A tryptophan in a loop of the target, a YdhG-like domain-containing protein, marks one end of a site built mostly from helices. The binder is a nanobody (VHH) of 126 residues. All structures and binding outcomes here are computational predictions, and none has been measured.

Target sequence: MAKKDKVNAGFTDEEKLAMAERAKELASIRKKVSKPNLEDSEKEVLLKFSEMGEPDRTIATNLHALIKEIDARLTPRTWYGMPAYEKNGSVLLFFQERRKFKTRYATVGFSGKANLDNGTIWPNAFAVVEWNYEVCKRLKELITIAIS

Starting nanobody: QVQLVETGGGLVQPGGSLRLSCTASGFAIRYQFMNWVRQAPGKGLEWLSGINGVLDIKYYADSVKGRFTISRDNAKNTLYLQMNSLQPDDTAVYFCAKAAFYTPDLSKVLANLDYWGQGTQVTVSS

Predicted complex (target, then binder):
């Protein structure tokens, strides 16, 4: 991810914003004396959904429902300003809406904690243009493997 | 196993009201796109109303807008349809149904319903 252009200091504007969002998230965590309320972290994610444009709001909300159907123990929270889902305190997967990095698709991405290893090369990020039955079926299969 | 059980149907006079209930088991309705559909005698299926559980957004067909109200009690895992100002052409079997996923294109909802209740009869007779 390193840039060599001294004028830009090595980060895009989108990357700088994501880092600023993460810093606020970490500061909020450090200020809490008691453990976070699961309902509060989910509400933050649902707020992000409501702020999204279509079709990404539909994709994000269907992804959320699918994850809860597969394993309700996965904890939703914001991560670099994006919806993310944690297993055992670590982000397992995240949803990146297309306007965040100016792409023509949304992304469902998996961290190294996802149980997706297959030989010496495997996919860990998926472009999603719209939600339909095929997307739902494929993501259900993929997420089920990832959390196993 | 997934089950949906409707109750609350019956005979009512024109202008009357009924409240239908649909209790789900085997899944939580909290995050689901839950719907009401009816089938009048000798007719096809008509989608009436749905609720996007994630965002708590409610939708209504034009034929029932203003007269019917969808609601739910997530603690009881139960979906409701309050039906007011009932008329004879509301006579039908009413079904509760779970969609496979949420879609904002309501014209496609009927093809997307993967679990159905057995239905409850509503009869409006003058």
């Amino acid at each position: 991810m390193a840039k060599k252009d001294k004028v830009n200091a090595g980060f895009t504007d989108e990357e700088k914003l994501a880092m600023a969002e993460r810093a606020k998230e970490l500061a909020s965590i450090r200020k809490k004396v008691s453990k976070p309320n699961l309902e509060d972290s989910e509400k933050e994610v649902l707020l992000k959904f409501s702020e999204m444009g279509e079709p990404d709001r539909t994709i994000a909300t269907n992804l959320h429902a699918l994850i809860k159907e597969i394993d309700a123990r996965l904890t939703p929270r914001t991560w670099y300003g994006m919806p993310a889902y944690e297993k055992n305190g670590s982000v397992l997967l995240f949803f990146q809406e297309r306007r965040k990095f100016k792409t023509r698709y949304a992304t469902v991405g998996f961290s190294g904690k996802a149980n997706l290893d297959n030989g010496t090369i495997w996919p860990n990020a998926f472009a999603v243009v719209e939600w339909n039955y095929e997307v739902c079926k494929r993501l259900k299969e993929l997420i089920t493997i990832a959390i196993s | 196993q997934v089950q949906l059980v409707e109750t609350g149907g019956g005979l009512v006079q024109p202008g009357g009201s009924l409240r239908l209930s649909c209790t789900a088991s085997g899944f939580a309705i909290r995050y689901q796109f839950m719907n009401w559909v009816r089938q009048a005698p000798g007719k096809g299926l008509e989608w009436l109303s749905g609720i996007n559980g994630v965002l708590d957004i409610k939708y209504y067909a034009d034929s029932v807008k203003g007269r019917f109200t969808i609601s739910r009690d997530n603690a009881k895992n139960t979906l409701y349809l309050q039906m007011n100002s009932l008329q004879p052409d509301d006579t039908a079997v009413y079904f509760c149904a779970k969609a496979a996923f949420y879609t904002p294109d309501l014209s496609k909802v009927l093809a997307n319903l993967d679990y159905w209740g057995q239905g409850t009869q509503v009869t409006v007779s003058s």

Numbering runs sequentially along each chain, with no antibody scheme applied. In the starting model, Y31 of CDR1 lies against target E42, H64, A65 and K68. From CDR2, V54 and L55 cover a helical patch around target T61. CDR3 sets F101 against the tryptophan, W131, and its neighbours, while Y102 and P104 rest on target T58. Each variant is made from the working design, the best so far, and compared with it.

V54S, in CDR2, is predicted to be very harmful. The valine sits against target F49, T61 and A65, whereas the serine variant cannot be placed on the target reliably. There are thus no new contacts to read, but a small hydroxyl side chain is plausibly a poor substitute on this largely nonpolar patch. Valine stays.

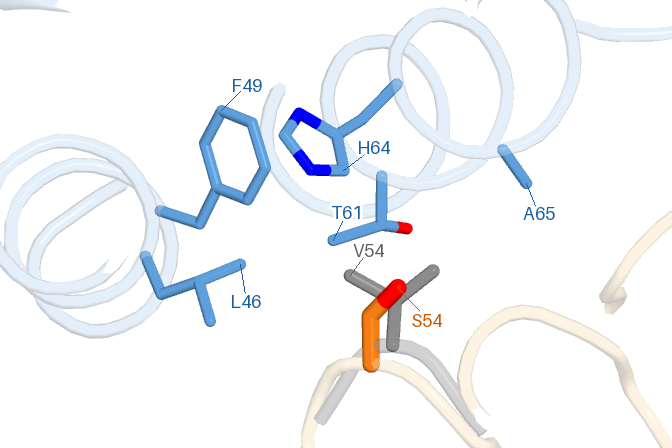
V54S beside target L46, F49, T61, H64 and A65, with the old side chain in gray, the new one in orange and target residues in blue. Here and below, any dashes link polar atoms that lie close in one sampled model; a bond that most other predictions lack is treated as absent in the text.

Y102F, in CDR3, is predicted to be harmless, though it brings no gain. Both residues hydrogen-bond to target N62 through the backbone, which needs no ring hydroxyl. The phenylalanine gives up the packing against target T58, as does binder P104, suggesting that these contacts contribute little. The working design keeps tyrosine.

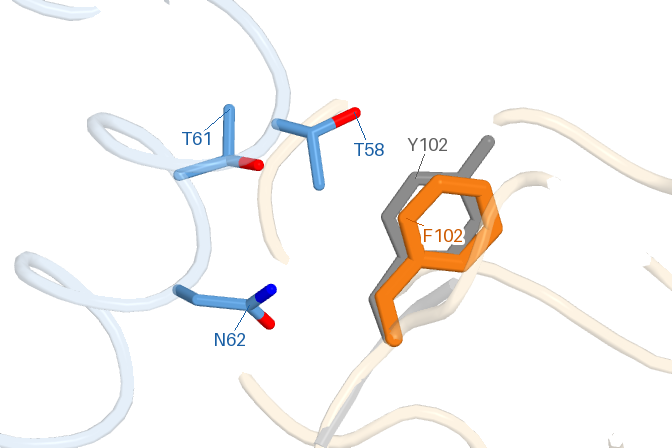
Y102F with target T58, T61 and N62.

The CDR3 mutation F101V gives a poorer predicted binder. Phenylalanine spans target W131, N132 and Y133, but valine reaches only W131. Binder Y102 also leaves target T58, and new contacts from V54 to target H64 and from A100 to target Y133 do not compensate. This surface probably needs the breadth of a ring, and the mutation is dropped.

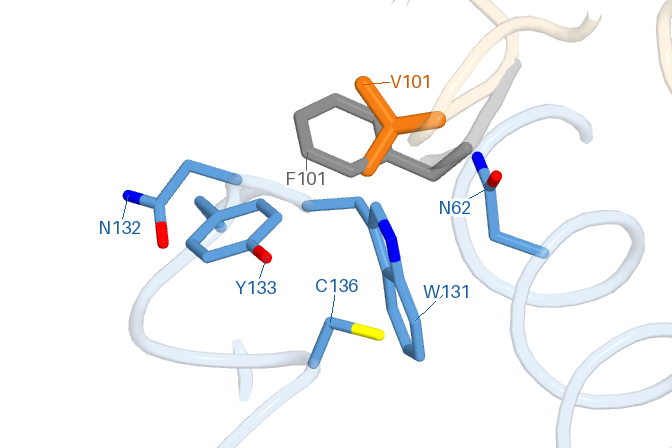
F101V among target N62, W131, N132, Y133 and C136.

With V54L, the nanobody is a poorer predicted binder. Leucine retains target T61 but trades F49 and A65 for L46 and H64, while binder R30 gains a salt bridge to target E42. Since leucine is also hydrophobic, the likely problem is shape: the longer side chain does not settle where valine does. The working design is unchanged.

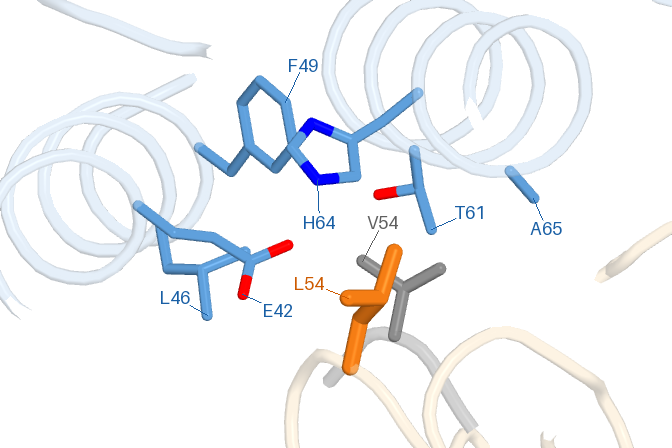
V54L near target E42, L46, F49, T61, H64 and A65.

A111S, in CDR3, is predicted to be helpful. Alanine has no consistent contact with the target, and serine only grazes Y133. Nearby, however, binder A100 now packs against that tyrosine and binder N112 hydrogen-bonds to it. The serine may act indirectly, favoring a loop conformation that presents these residues to the target. This variant becomes the working design.

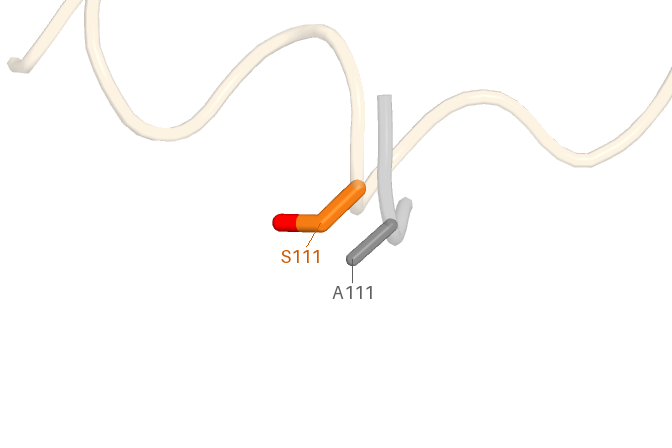
A111S, with no target residue near enough to be drawn.

V54S, now made alongside S111, is predicted to be harmful. In the working design valine contacts target F49, T61, H64 and A65; serine merely brushes L46, T61 and H64. The adjacent binder L55 also loses its packing with target T61. Serine appears to leave the patch underfilled and loosen its neighbour, and it is not adopted.

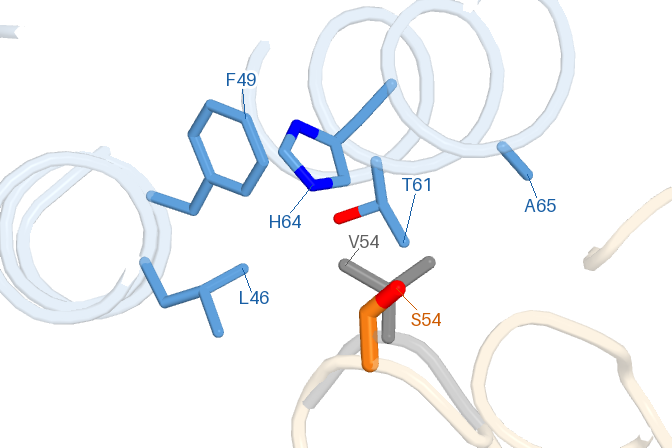
V54S with target L46, F49, T61, H64 and A65.

Y31P, in CDR1, makes a much poorer predicted binder. Tyrosine hydrogen-bonds to target E42 and lies along E42, H64, A65 and K68, of which proline retains only A65. Elsewhere, binder F101 gains target C136 and A100 loses target Y133. Removing both ring and hydroxyl probably accounts for the drop, although proline may also constrain the loop's backbone. Y31 is retained.

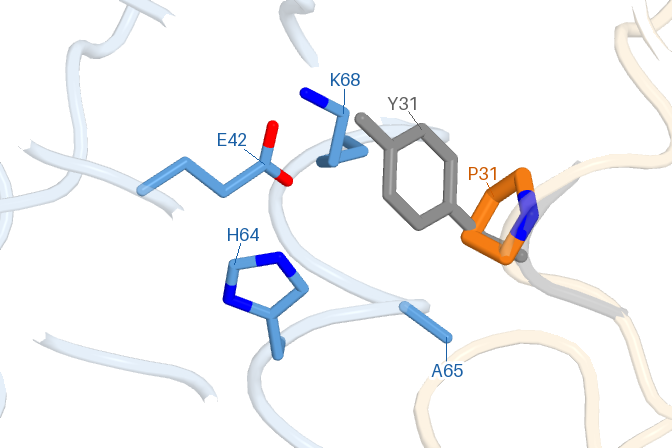
Y31P facing target E42, H64, A65 and K68.

Predicted binding is about the same with P104N, in CDR3. Proline rests on target T58, while asparagine makes only glancing contact with T58 and E54. As with Y102F, weakening the contact at T58 seems to cost little, and the loop apparently does not depend on proline's rigidity. With nothing gained, P104 remains.

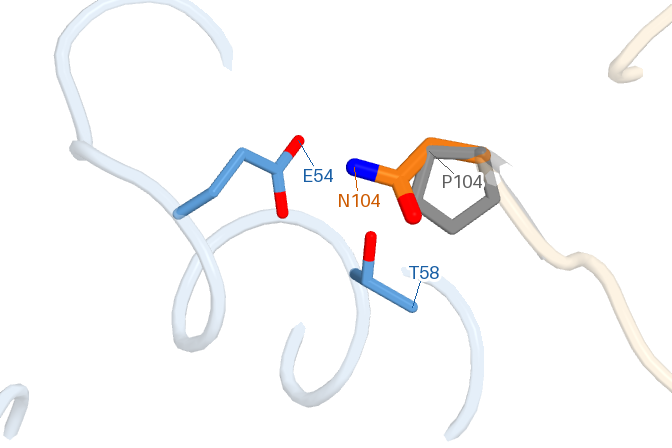
P104N next to target E54 and T58.

N52Q, in CDR2, yields a better predicted binder. Asparagine scarcely reaches target T61, whereas glutamine forms a hydrogen bond with it. The two carry the same amide, so the extra methylene most likely supplies the reach needed to engage the threonine. Q52 joins S111 in the working design.

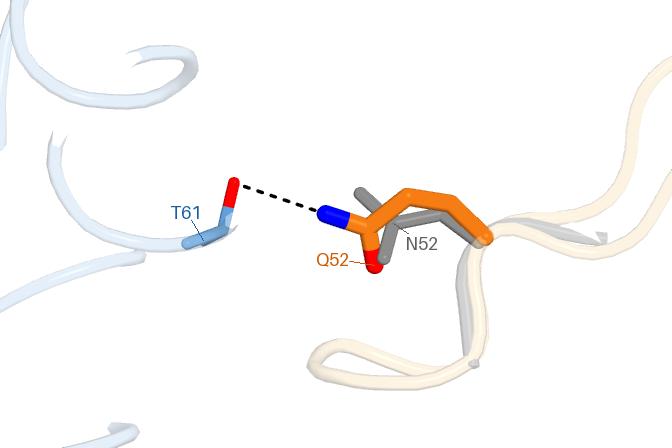
N52Q and target T61.

F101Q is predicted to be harmful. Glutamine keeps the contacts with target W131 and N132 and adds a hydrogen bond to W131, but it loses Y133. Binder A100 and N112 also let go of that tyrosine, and V54 parts from target A65. Together with F101V, this suggests that a ring extending to Y133 is worth more than an added polar bond. Phenylalanine stays.

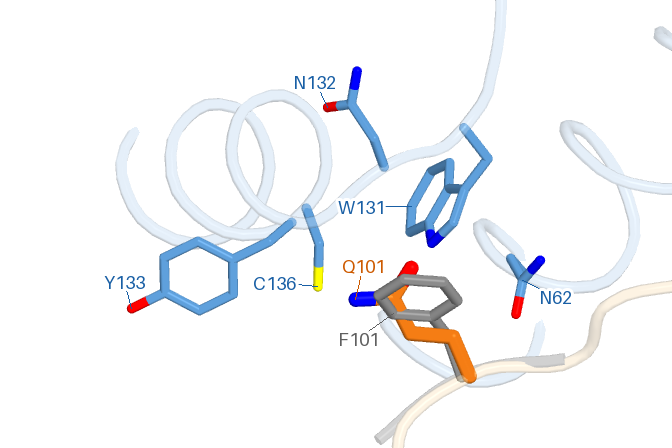
F101Q with target N62, W131, N132, Y133 and C136.

In CDR3, N112L is predicted to be helpful. The asparagine's hydrogen bond to target Y133 gives way to leucine packing against the same residue. A tyrosine offers a broad nonpolar ring as well as a hydroxyl, and covering it may be worth more than a hydrogen bond that competes with water. The working design takes on L112.

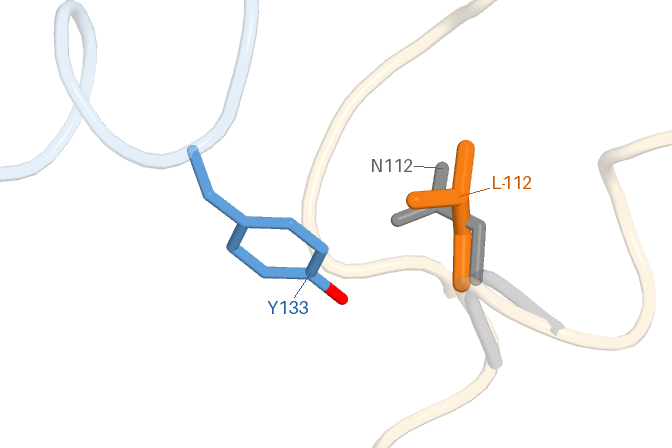
N112L beside target Y133.

The Y102M variant is a poorer predicted binder. The backbone hydrogen bond to target N62 survives, and the packing moves from T58 to N62. Binder V54 also loses target A65, and F101 loses a contact with target C136. Because phenylalanine gives up T58 without penalty, a likelier explanation is that an aromatic ring here helps seat the surrounding interface. Y102 is kept.

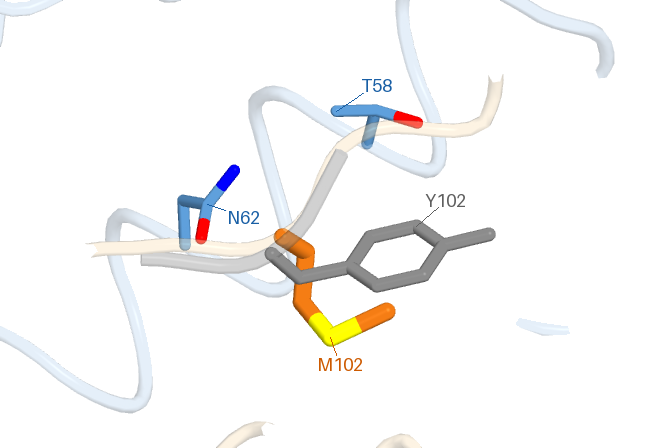
Y102M near target T58 and N62.

V54I is predicted to be strongly harmful. Isoleucine meets the same target residues as valine, namely F49, T61, H64 and A65, so the contacts do not explain the result. With serine and leucine also disfavored, one possibility is a space so closely matched to valine that even an added methyl group causes strain. The mutation is discarded.

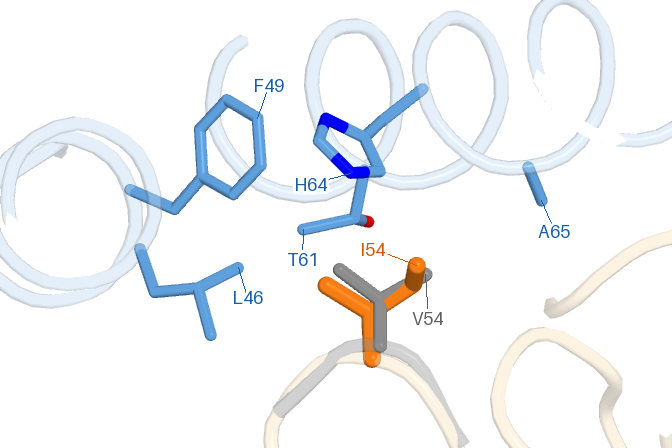
V54I among target L46, F49, T61, H64 and A65.

A28K, in CDR1, is predicted to be neutral. Neither alanine nor lysine makes a lasting contact with the target, so the added length and charge presumably end up in solvent. The working design keeps A28.

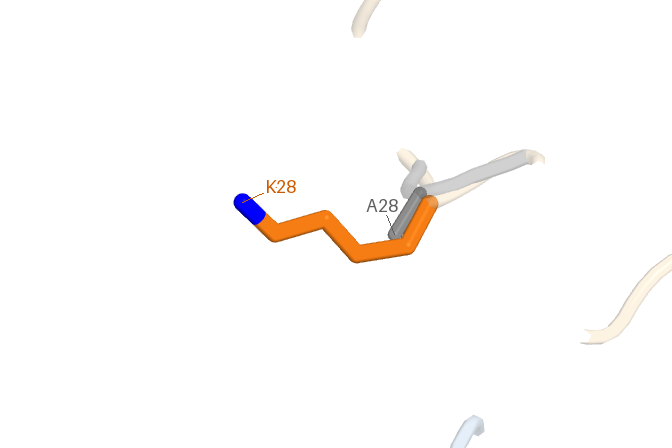
A28K, with no target residue within drawing range.

R30K, also in CDR1, leaves predicted binding essentially unchanged. Arginine skims target E42 and L46, and lysine skims only E42. The exchange preserves a positive charge at the rim of the interface, where the exact side chain seems to matter little. It is not taken forward.

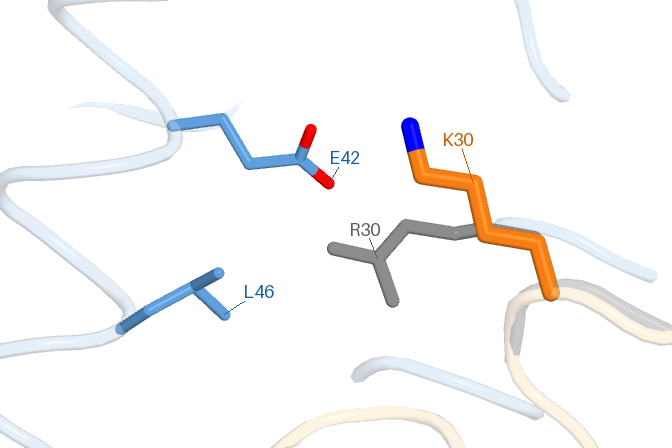
R30K with target E42 and L46.

L112R produces a far poorer predicted binder. Where leucine lies snugly against target Y133, arginine hardly meets it, and binder Y102 loses target T58 as well. Arginine can stack on aromatic rings, but the model shows no such close pairing. Its long, charged side chain is probably costly to pull out of water here. Leucine remains.

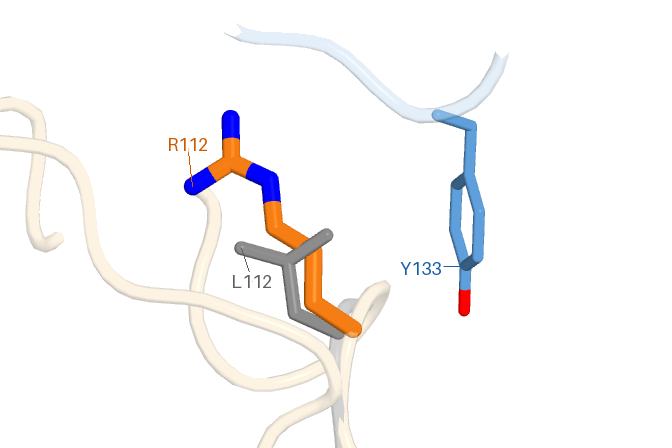
L112R alongside target Y133.

L112I is predicted to be harmless, with no clear advantage. Isoleucine covers target Y133 as leucine does. This position seems to ask for an aliphatic side chain of about this size without being particular about branching, in contrast to the narrow preference at binder position 54. The working design retains L112.

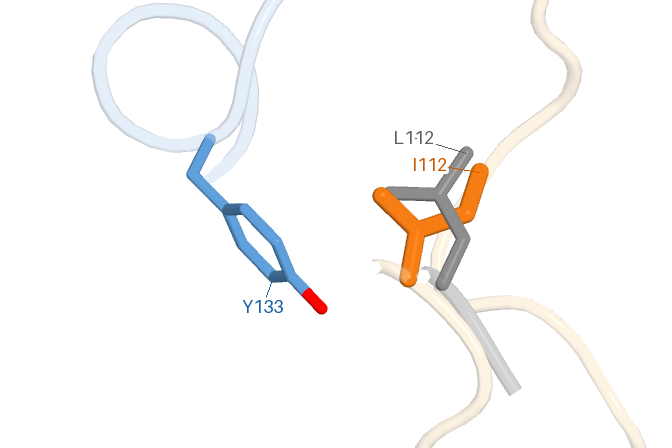
L112I and target Y133.

L55Y, in CDR2, is predicted to be very harmful. Leucine nestles among target L46, F49, R57 and T61; tyrosine exchanges all of this for a hydrogen bond to the L46 backbone. Binder Q52 loses its bond to target T61, and V54 shifts from target F49 and A65 toward L46. A new hydrogen bond from binder Q32 to the target A65 backbone and a salt bridge from binder K98 to target E69 do not make up the loss. The ring is probably too bulky and displaces CDR2, and L55 stays.

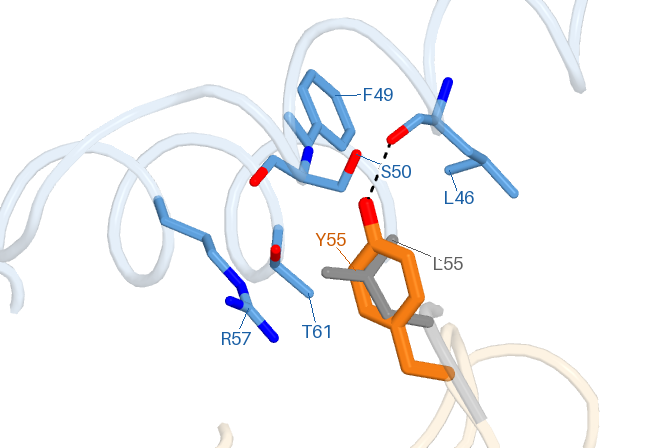
L55Y among target L46, F49, S50, R57 and T61.

The best design overall carries N52Q/A111S/N112L. It is a far better predicted binder than the starting nanobody, and its interface is modelled with confidence.

Final sequence: QVQLVETGGGLVQPGGSLRLSCTASGFAIRYQFMNWVRQAPGKGLEWLSGIQGVLDIKYYADSVKGRFTISRDNAKNTLYLQMNSLQPDDTAVYFCAKAAFYTPDLSKVLSLLDYWGQGTQVTVSS

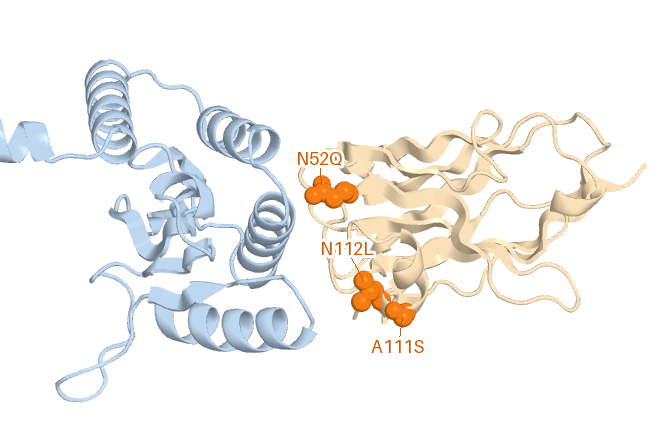
The whole final complex, with the target in pale blue, the binder in pale orange and the N52Q/A111S/N112L side chains as orange spheres.

On the target's helices, the predictions favor closely fitted aliphatic side chains: valine at binder position 54 and leucine at 55, over target F49 and T61. Glutamine at 52 adds a hydrogen bond to T61, and tyrosine at 31 bonds to target E42 while lying along H64, A65 and K68. Around target W131 and Y133, they favor phenylalanine at binder position 101 and leucine or isoleucine at 112, with serine at 111 apparently helping A100 reach Y133. Position 102 does best with an aromatic ring, its backbone bonded to target N62.

Binder positions 28, 30 and 104 tolerate the mutations tried. The predictions argue against shrinking or enlarging V54, putting a bulky ring at 55, removing the rings at 31, 101 or 102, and placing arginine at 112. They favor a new hydrogen bond where the existing nonpolar packing survives, and disfavor one gained at its expense.